# Side-chain substitutions in a minibinder against a bacterial integrase

The starting design was a 63-residue minibinder that lay against an integrase from Gammaproteobacteria, using its first helix and its third strand. All structures and binding outcomes described here came from computational prediction, not from measurement.

Target sequence: MVSLSVNITNAAVISALIRAETLIMFLSAKGVQVKSVSLRHAQPVIRIARHAWCDEIKKQGRARFDHTGNDRFGRFRQGVYLDESGCRVVWSESIH

Starting design: MSKESIEIYKEAAKNFLQRVHANIYDVPATIDVYYDEKEDAVIGDMRTLDGEHLLTVTYFGKN

Structure prediction before any mutation:
Amino acid sequence: MVSLSVNITNAAVISALIRAETLIMFLSAKGVQVKSVSLRHAQPVIRIARHAWCDEIKKQGRARFDHTGNDRFGRFRQGVYLDESGCRVVWSESIH
Amino acid sequence: MSKESIEIYKEAAKNFLQRVHANIYDVPATIDVYYDEKEDAVIGDMRTLDGEHLLTVTYFGKN
Repeated sequence: MVSLSVNITNAAVISALIRAETLIMFLSAKGVQVKSVSLRHAQPVIRIARHAWCDEIKKQGRARFDHTGNDRFGRFRQGVYLDESGCRVVWSESIH
Repeated sequence: MSKESIEIYKEAAKNFLQRVHANIYDVPATIDVYYDEKEDAVIGDMRTLDGEHLLTVTYFGKN
């Protein structure tokens, strides 16, 4: 086991990756396609494809939404779910 | 990002993608990890042997 005595920031990033990995395994077991994981400020942001799981989160009132843009066919928004691990899960969906 | 952090994050990205590959994907894949100087980020990119994208991980150095 390599010591992470170099600094506390590196340890926080590695811890965040472990938490993200756990959430990715859960999402994959639900059949959700994970597209990317980004770490900024040691917070994992997990981008997924739109899936029925997103609709379940929305029905439970656990999704927030940001407007991320418009395309030729209308508006779309970014759905956001903040997991209790501190990871954010995001997806894009259209608005009628 | 320091040279030491870049190498730590490259190793972390590789290990992360290897674990995800072993647990989620049952197809052969390549993993390419590199430092993007313009974005100040370490990037890991996992693809099938045919070049189909599977997963990207990005570690930004600026917080």

The binder's strand paired edge to edge with a target strand, through backbone hydrogen bonds from binder T56, T58 and F60 to target K35, V37 and L39. Binder L55 rested at one end of this pairing, and binder N63 met target H41 beyond the other. Alongside, binder Y9, F16, R19, N23 and I24 faced a target helix running from T9 to S28, with R19 forming a salt bridge to target E21.

Each round altered the working design, the best variant up to that point, and was judged against it.

## Round 1: F16D

The F16D variant was predicted to bind far more weakly than the starting design. F16, in the binder's first helix, had nestled among target L17, E21, I24 and V37, and with aspartate there the binder could not be placed reliably. A short, charged side chain probably left this largely hydrophobic patch unfilled and may also have repelled target E21. F16 was retained.

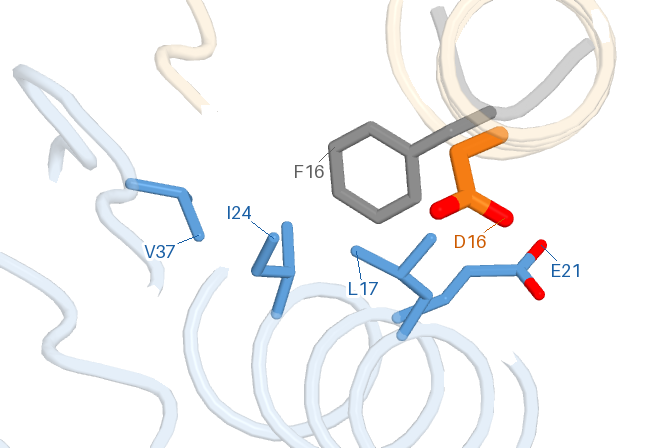
F16D beside target L17, E21, I24 and V37, with the old side chain in gray, the new one in orange and target residues in blue. Here and below, any dashes link polar atoms that lie close in one sampled model; the text follows the consensus of the predictions, so the two can differ.

## Round 2: F60V

What F60V produced was weaker predicted binding. Valine at this strand position kept the backbone hydrogen bond to target L39 and the contact with target R40, so the contacts alone did not explain the loss. A small, branched side chain may cover the long arginine less well than a flat ring does. The substitution was dropped.

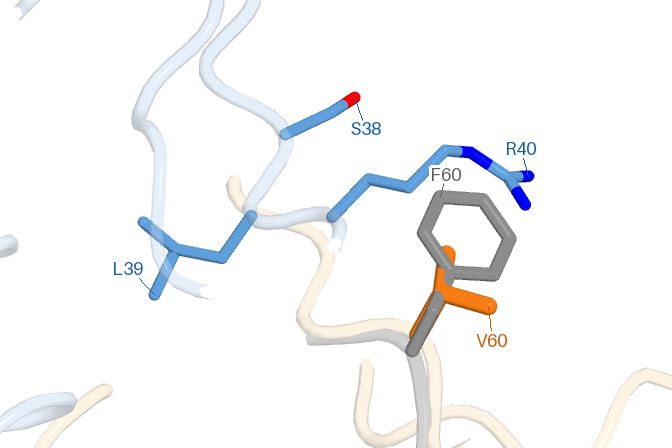
F60V with target S38, L39 and R40.

## Round 3: T56I

With T56I present, the binder's modelled hold on the target stayed about the same. Isoleucine kept the strand's backbone bond to target V37 and added contact with target S36, but the bond to target K35 disappeared, as did the contact between binder N63 and target H41. Gains and losses may have cancelled, and T56 stayed.

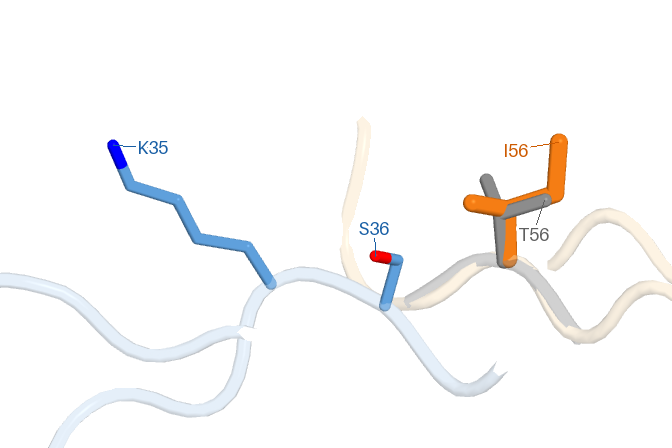
T56I with target K35 and S36.

## Round 4: L55R

When the binder took on L55R, the result was a large loss of predicted binding. L55, in the third strand, had lain against target V34, K35 and S36, whereas the arginine variant had no dependable bound arrangement. A long, charged group was probably a poor substitute for leucine's nonpolar surface. The working design kept L55.

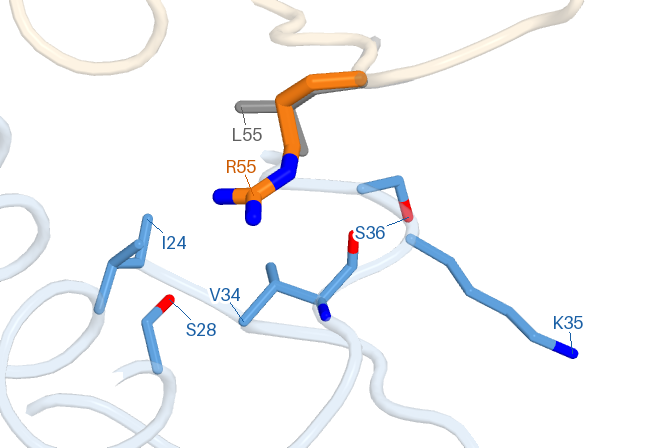
L55R, laid onto the earlier design's pose, with target I24, S28, V34, K35 and S36.

## Round 5: H53D

For this binder, H53D was computed to be roughly neutral. The loop histidine had only grazed target K35, and aspartate made no lasting target contact. Opposite charges can attract, but a nearby lysine does not guarantee a salt bridge. H53 remained.

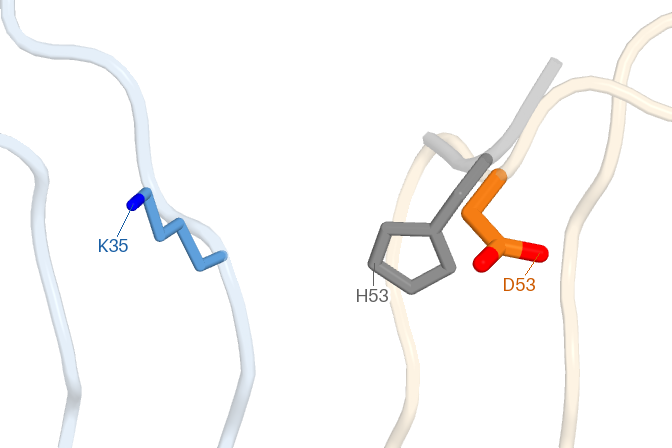
H53D with target K35.

## Round 6: L55Q

The L55Q variant showed much weaker predicted binding than the working design. Leucine's contacts with target V34, K35 and S36 again gave way to an uncertain placement. Because glutamine is uncharged, the result suggested that losing hydrophobic character was enough to do the damage. The substitution was rejected.

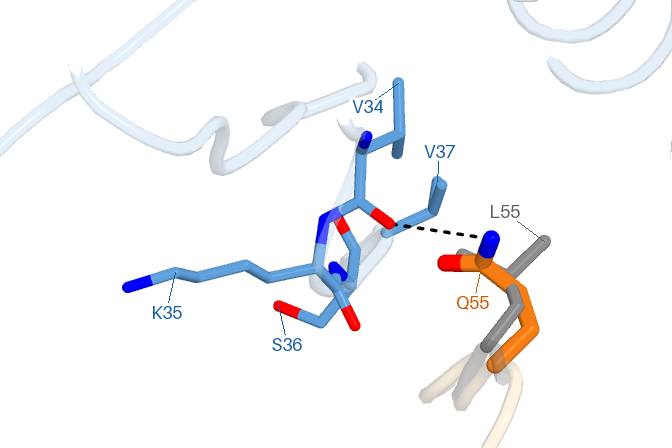
L55Q with target V34, K35, S36 and V37.

## Round 7: F60R

F60R produced far weaker modelled binding. Phenylalanine had leaned on target R40 while its backbone bonded to target L39, but no convincing complex emerged with arginine. Placing a positive charge beside target R40 probably added repulsion to the loss of the ring, which would explain why arginine fared worse than valine. F60 stayed.

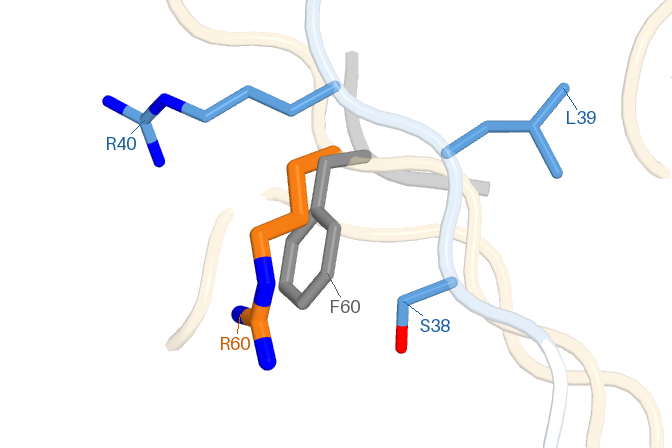
F60R with target S38, L39 and R40.

## Round 8: L55K

With L55K in place, the binder's hold was predicted to loosen greatly. The fit against target V34, K35 and S36 was replaced by no well-defined binding mode. Arginine, glutamine and lysine had now fared alike, which pointed to a need for nonpolar packing at this end of the strand. Leucine was kept.

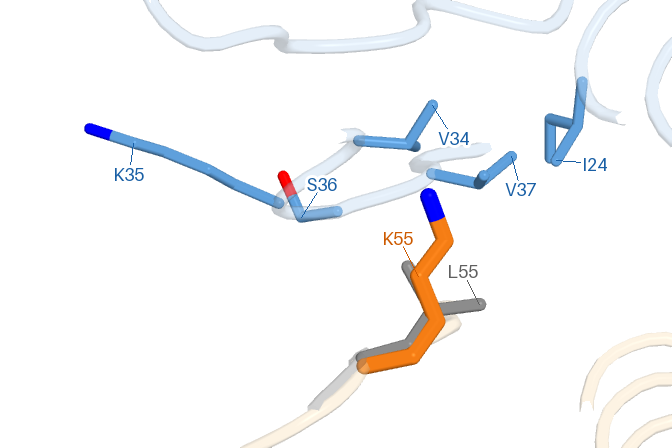
L55K, superimposed on the earlier design's pose, with target I24, V34, K35, S36 and V37.

## Round 9: S5K

Giving the binder S5K resulted in a severe loss of computed binding. S5, early in the first helix, had only brushed target N10, yet the lysine variant could not be positioned with confidence. So light a contact did not account for the loss, although there may have been little room for a long, charged residue. S5 was retained.

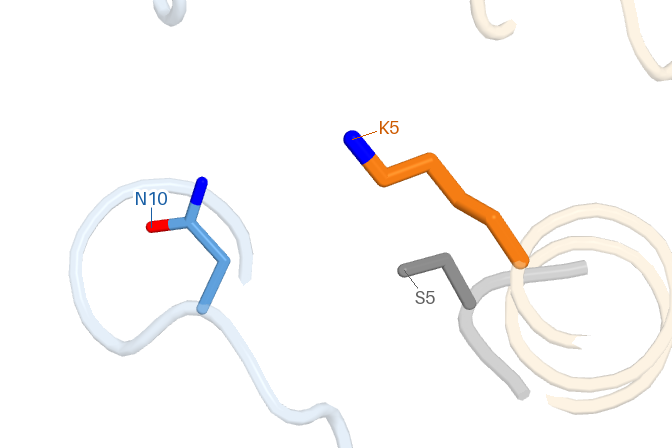
S5K with target N10.

## Round 10: N23K

For this binder, N23K helped predicted binding. Asparagine at this helix position had touched target M25, and lysine preserved that contact while adding a salt bridge to target E21. Its hydrocarbon stem could apparently lie along the methionine while its charged tip reached the glutamate. N23K entered the working design.

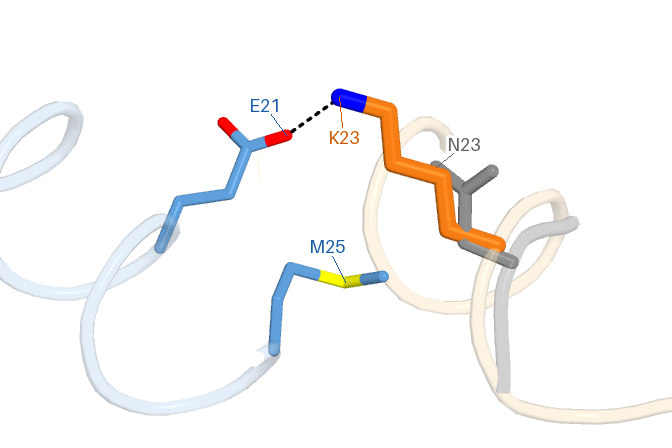
N23K with target E21 and M25.

## Round 11: A12R and R19H

The variant carrying A12R and R19H was expected to bind more weakly than the working design. In the first helix, A12 had scarcely reached target L17, whereas R12 lay against target N10 and hydrogen-bonded to it. H19 still touched target E21, but a hydrogen bond replaced the salt bridge.

Elsewhere, binder H53, V57 and T58 gained contacts with target K35, V37 and S38, respectively, while binder I8, Y9 and F16 lost theirs with target N10, V13 and E21. The missing salt bridge was a plausible cause, but neither substitution was tested alone. Both were discarded.

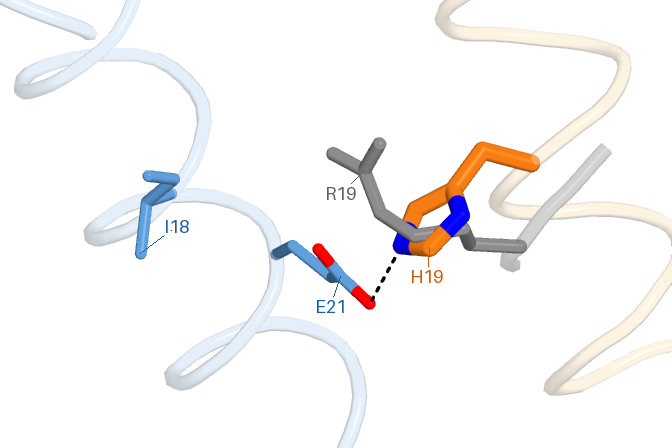
R19H with target I18 and E21.

## Round 12: F60Y

What F60Y produced was essentially unaltered predicted binding. Like phenylalanine, tyrosine bonded through its backbone to target L39 and rested on target R40. This supported the idea that the ring mattered, while the added hydroxyl offered no evident benefit. F60 stayed.

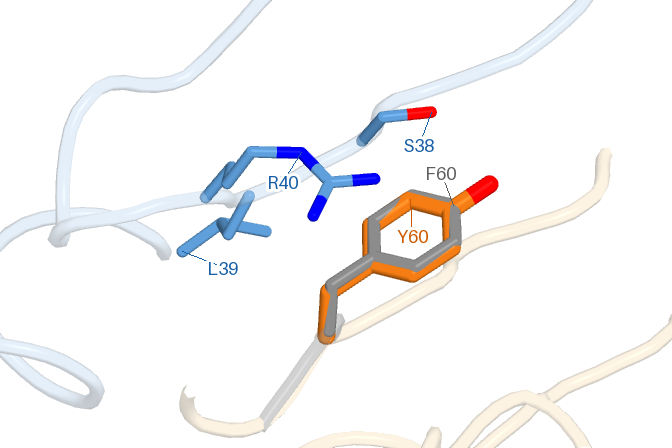
F60Y with target S38, L39 and R40.

## Round 13: A12L

With A12L present, the binder's modelled hold on the target tightened. Alanine's marginal contact with target L17 gave way to leucine packing against target I14, although binder I8 lost touch with target N10. The larger nonpolar side chain probably covered hydrophobic surface on the target helix that a methyl group could not reach. A12L was carried forward with N23K.

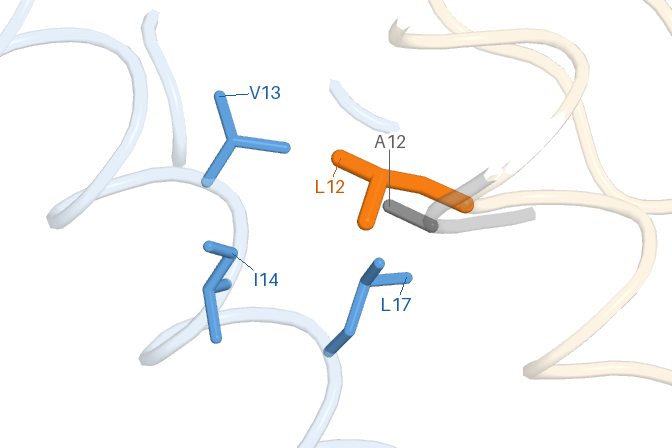
A12L with target V13, I14 and L17.

## Round 14: K62L

When the binder took on K62L, the result was a loss of predicted binding. K62, in the terminal loop, had no persistent target contact, and leucine only skimmed target T9 and H41. These contacts offered no clear explanation, and K62 was kept.

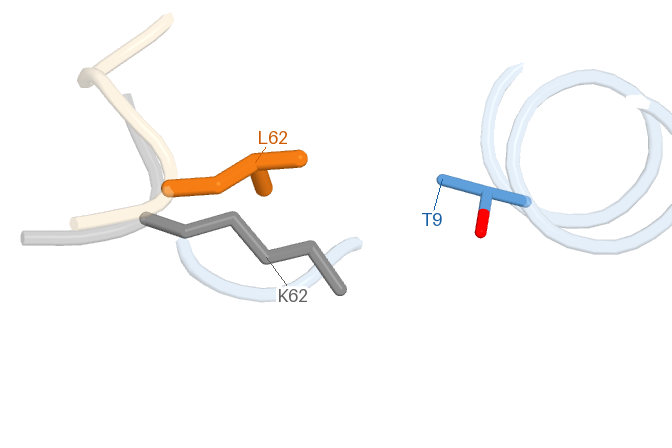
K62L with target T9.

## Round 15: I24V and Y59K

For this binder, I24V and Y59K together improved computed binding. The binder's helical I24 had contacted target I24, M25 and S28, whereas the smaller valine touched only M25. On the strand, K59 lay against target V13 and L39, as tyrosine had in the working design, presumably through its hydrocarbon stem.

Binder N63 gained a contact with target R40 and a backbone hydrogen bond to target H41, while binder Y9 lost its hydrogen bond to target N10. The longer backbone pairing may have contributed, but the gain could not be assigned to either substitution alone. Both joined the working design.

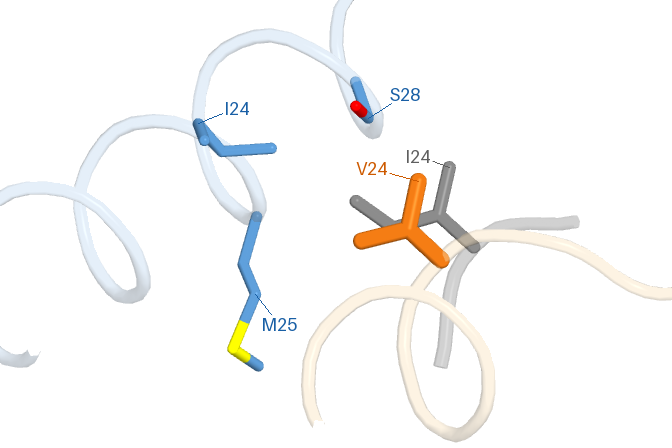
Binder substitution I24V with target I24, M25 and S28.

## Round 16: K62M

The K62M variant was predicted to bind less well than the working design. Unlike lysine, methionine settled against target T9. However, binder K59 lost its contact with target V13, and binder N63 lost its contact with target R40 and its backbone bond to target H41. As with leucine, a nonpolar residue may have drawn the loop toward target T9 and into a less favorable position. K62 remained.

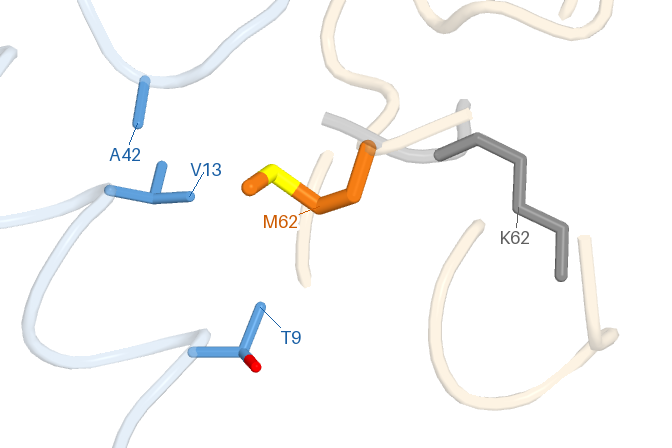
K62M with target T9, V13 and A42.

## Round 17: F60W

F60W produced little change in modelled binding. Tryptophan preserved the interactions with target L39 and R40 and added a hydrogen bond to target S38, while binder N63 lost its backbone bond to target H41. The position thus appeared to tolerate a larger ring without profiting from it. F60 was retained.

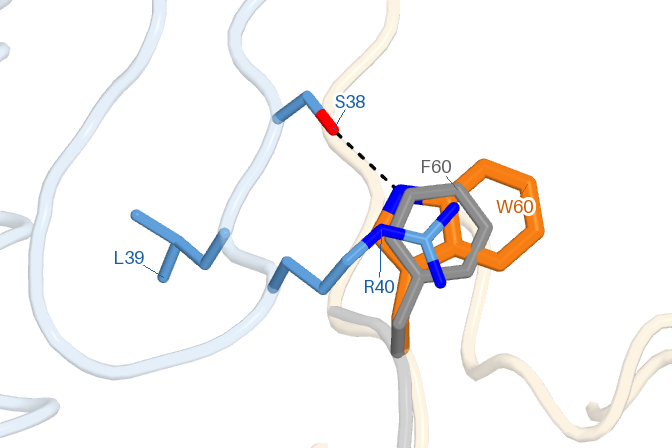
F60W with target S38, L39 and R40.

## Round 18: K23R

With K23R in place, the binder's predicted grip held about steady. Arginine reproduced lysine's salt bridge to target E21 and its contact with target M25, though the backbone bond between binder N63 and target H41 was lost. Either long, positive side chain seemed to serve, and K23 stayed.

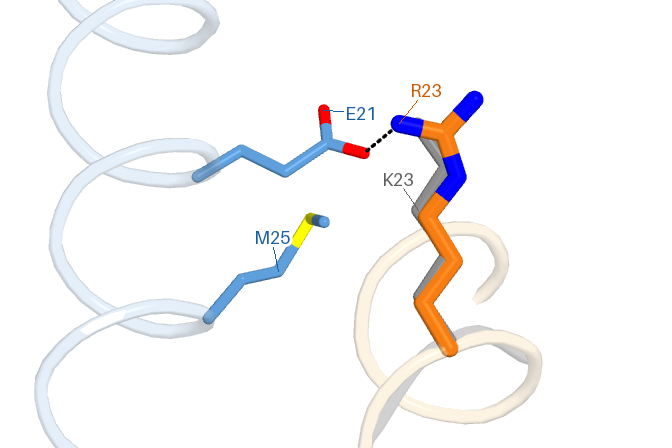
K23R with target E21 and M25.

## The final design: A12L, N23K, I24V and Y59K

The highest-ranked design combined A12L, N23K, I24V and Y59K. It was predicted to bind far better than the starting design, and its interface was modelled with confidence.

Final design: MSKESIEIYKELAKNFLQRVHAKVYDVPATIDVYYDEKEDAVIGDMRTLDGEHLLTVTKFGKN

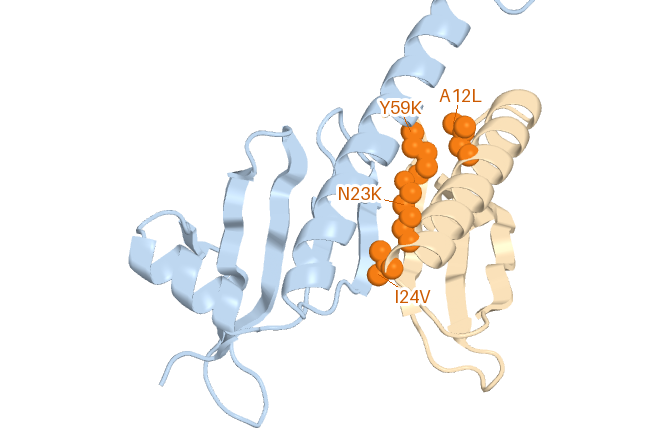
The whole final complex, with the target in pale blue, the binder in pale orange and the side chains that differ from the start as orange spheres.

## What this target wants from a binder

The predictions favored a binder that paired a strand with the target's backbone and covered the neighboring target helix. Binder T56, T58 and F60 carried the pairing with target K35, V37 and L39, and binder N63 extended it to target H41. This strand did best with leucine at position 55, beside target V34, and an aromatic ring at position 60, against target R40.

On the binder's helix, the predictions favored hydrophobic bulk at positions 12 and 16, with leucine against target V13 and I14 and phenylalanine against target L17 and V37. They also favored long, positive side chains near target E21: lysine or arginine at position 23, and probably arginine at 19. Binder V24 and K59 were supported only as a pair.

The predictions argued against aspartate at binder position 16, polar or charged residues at 55, valine or arginine at 60, lysine at 5, and leucine or methionine at 62.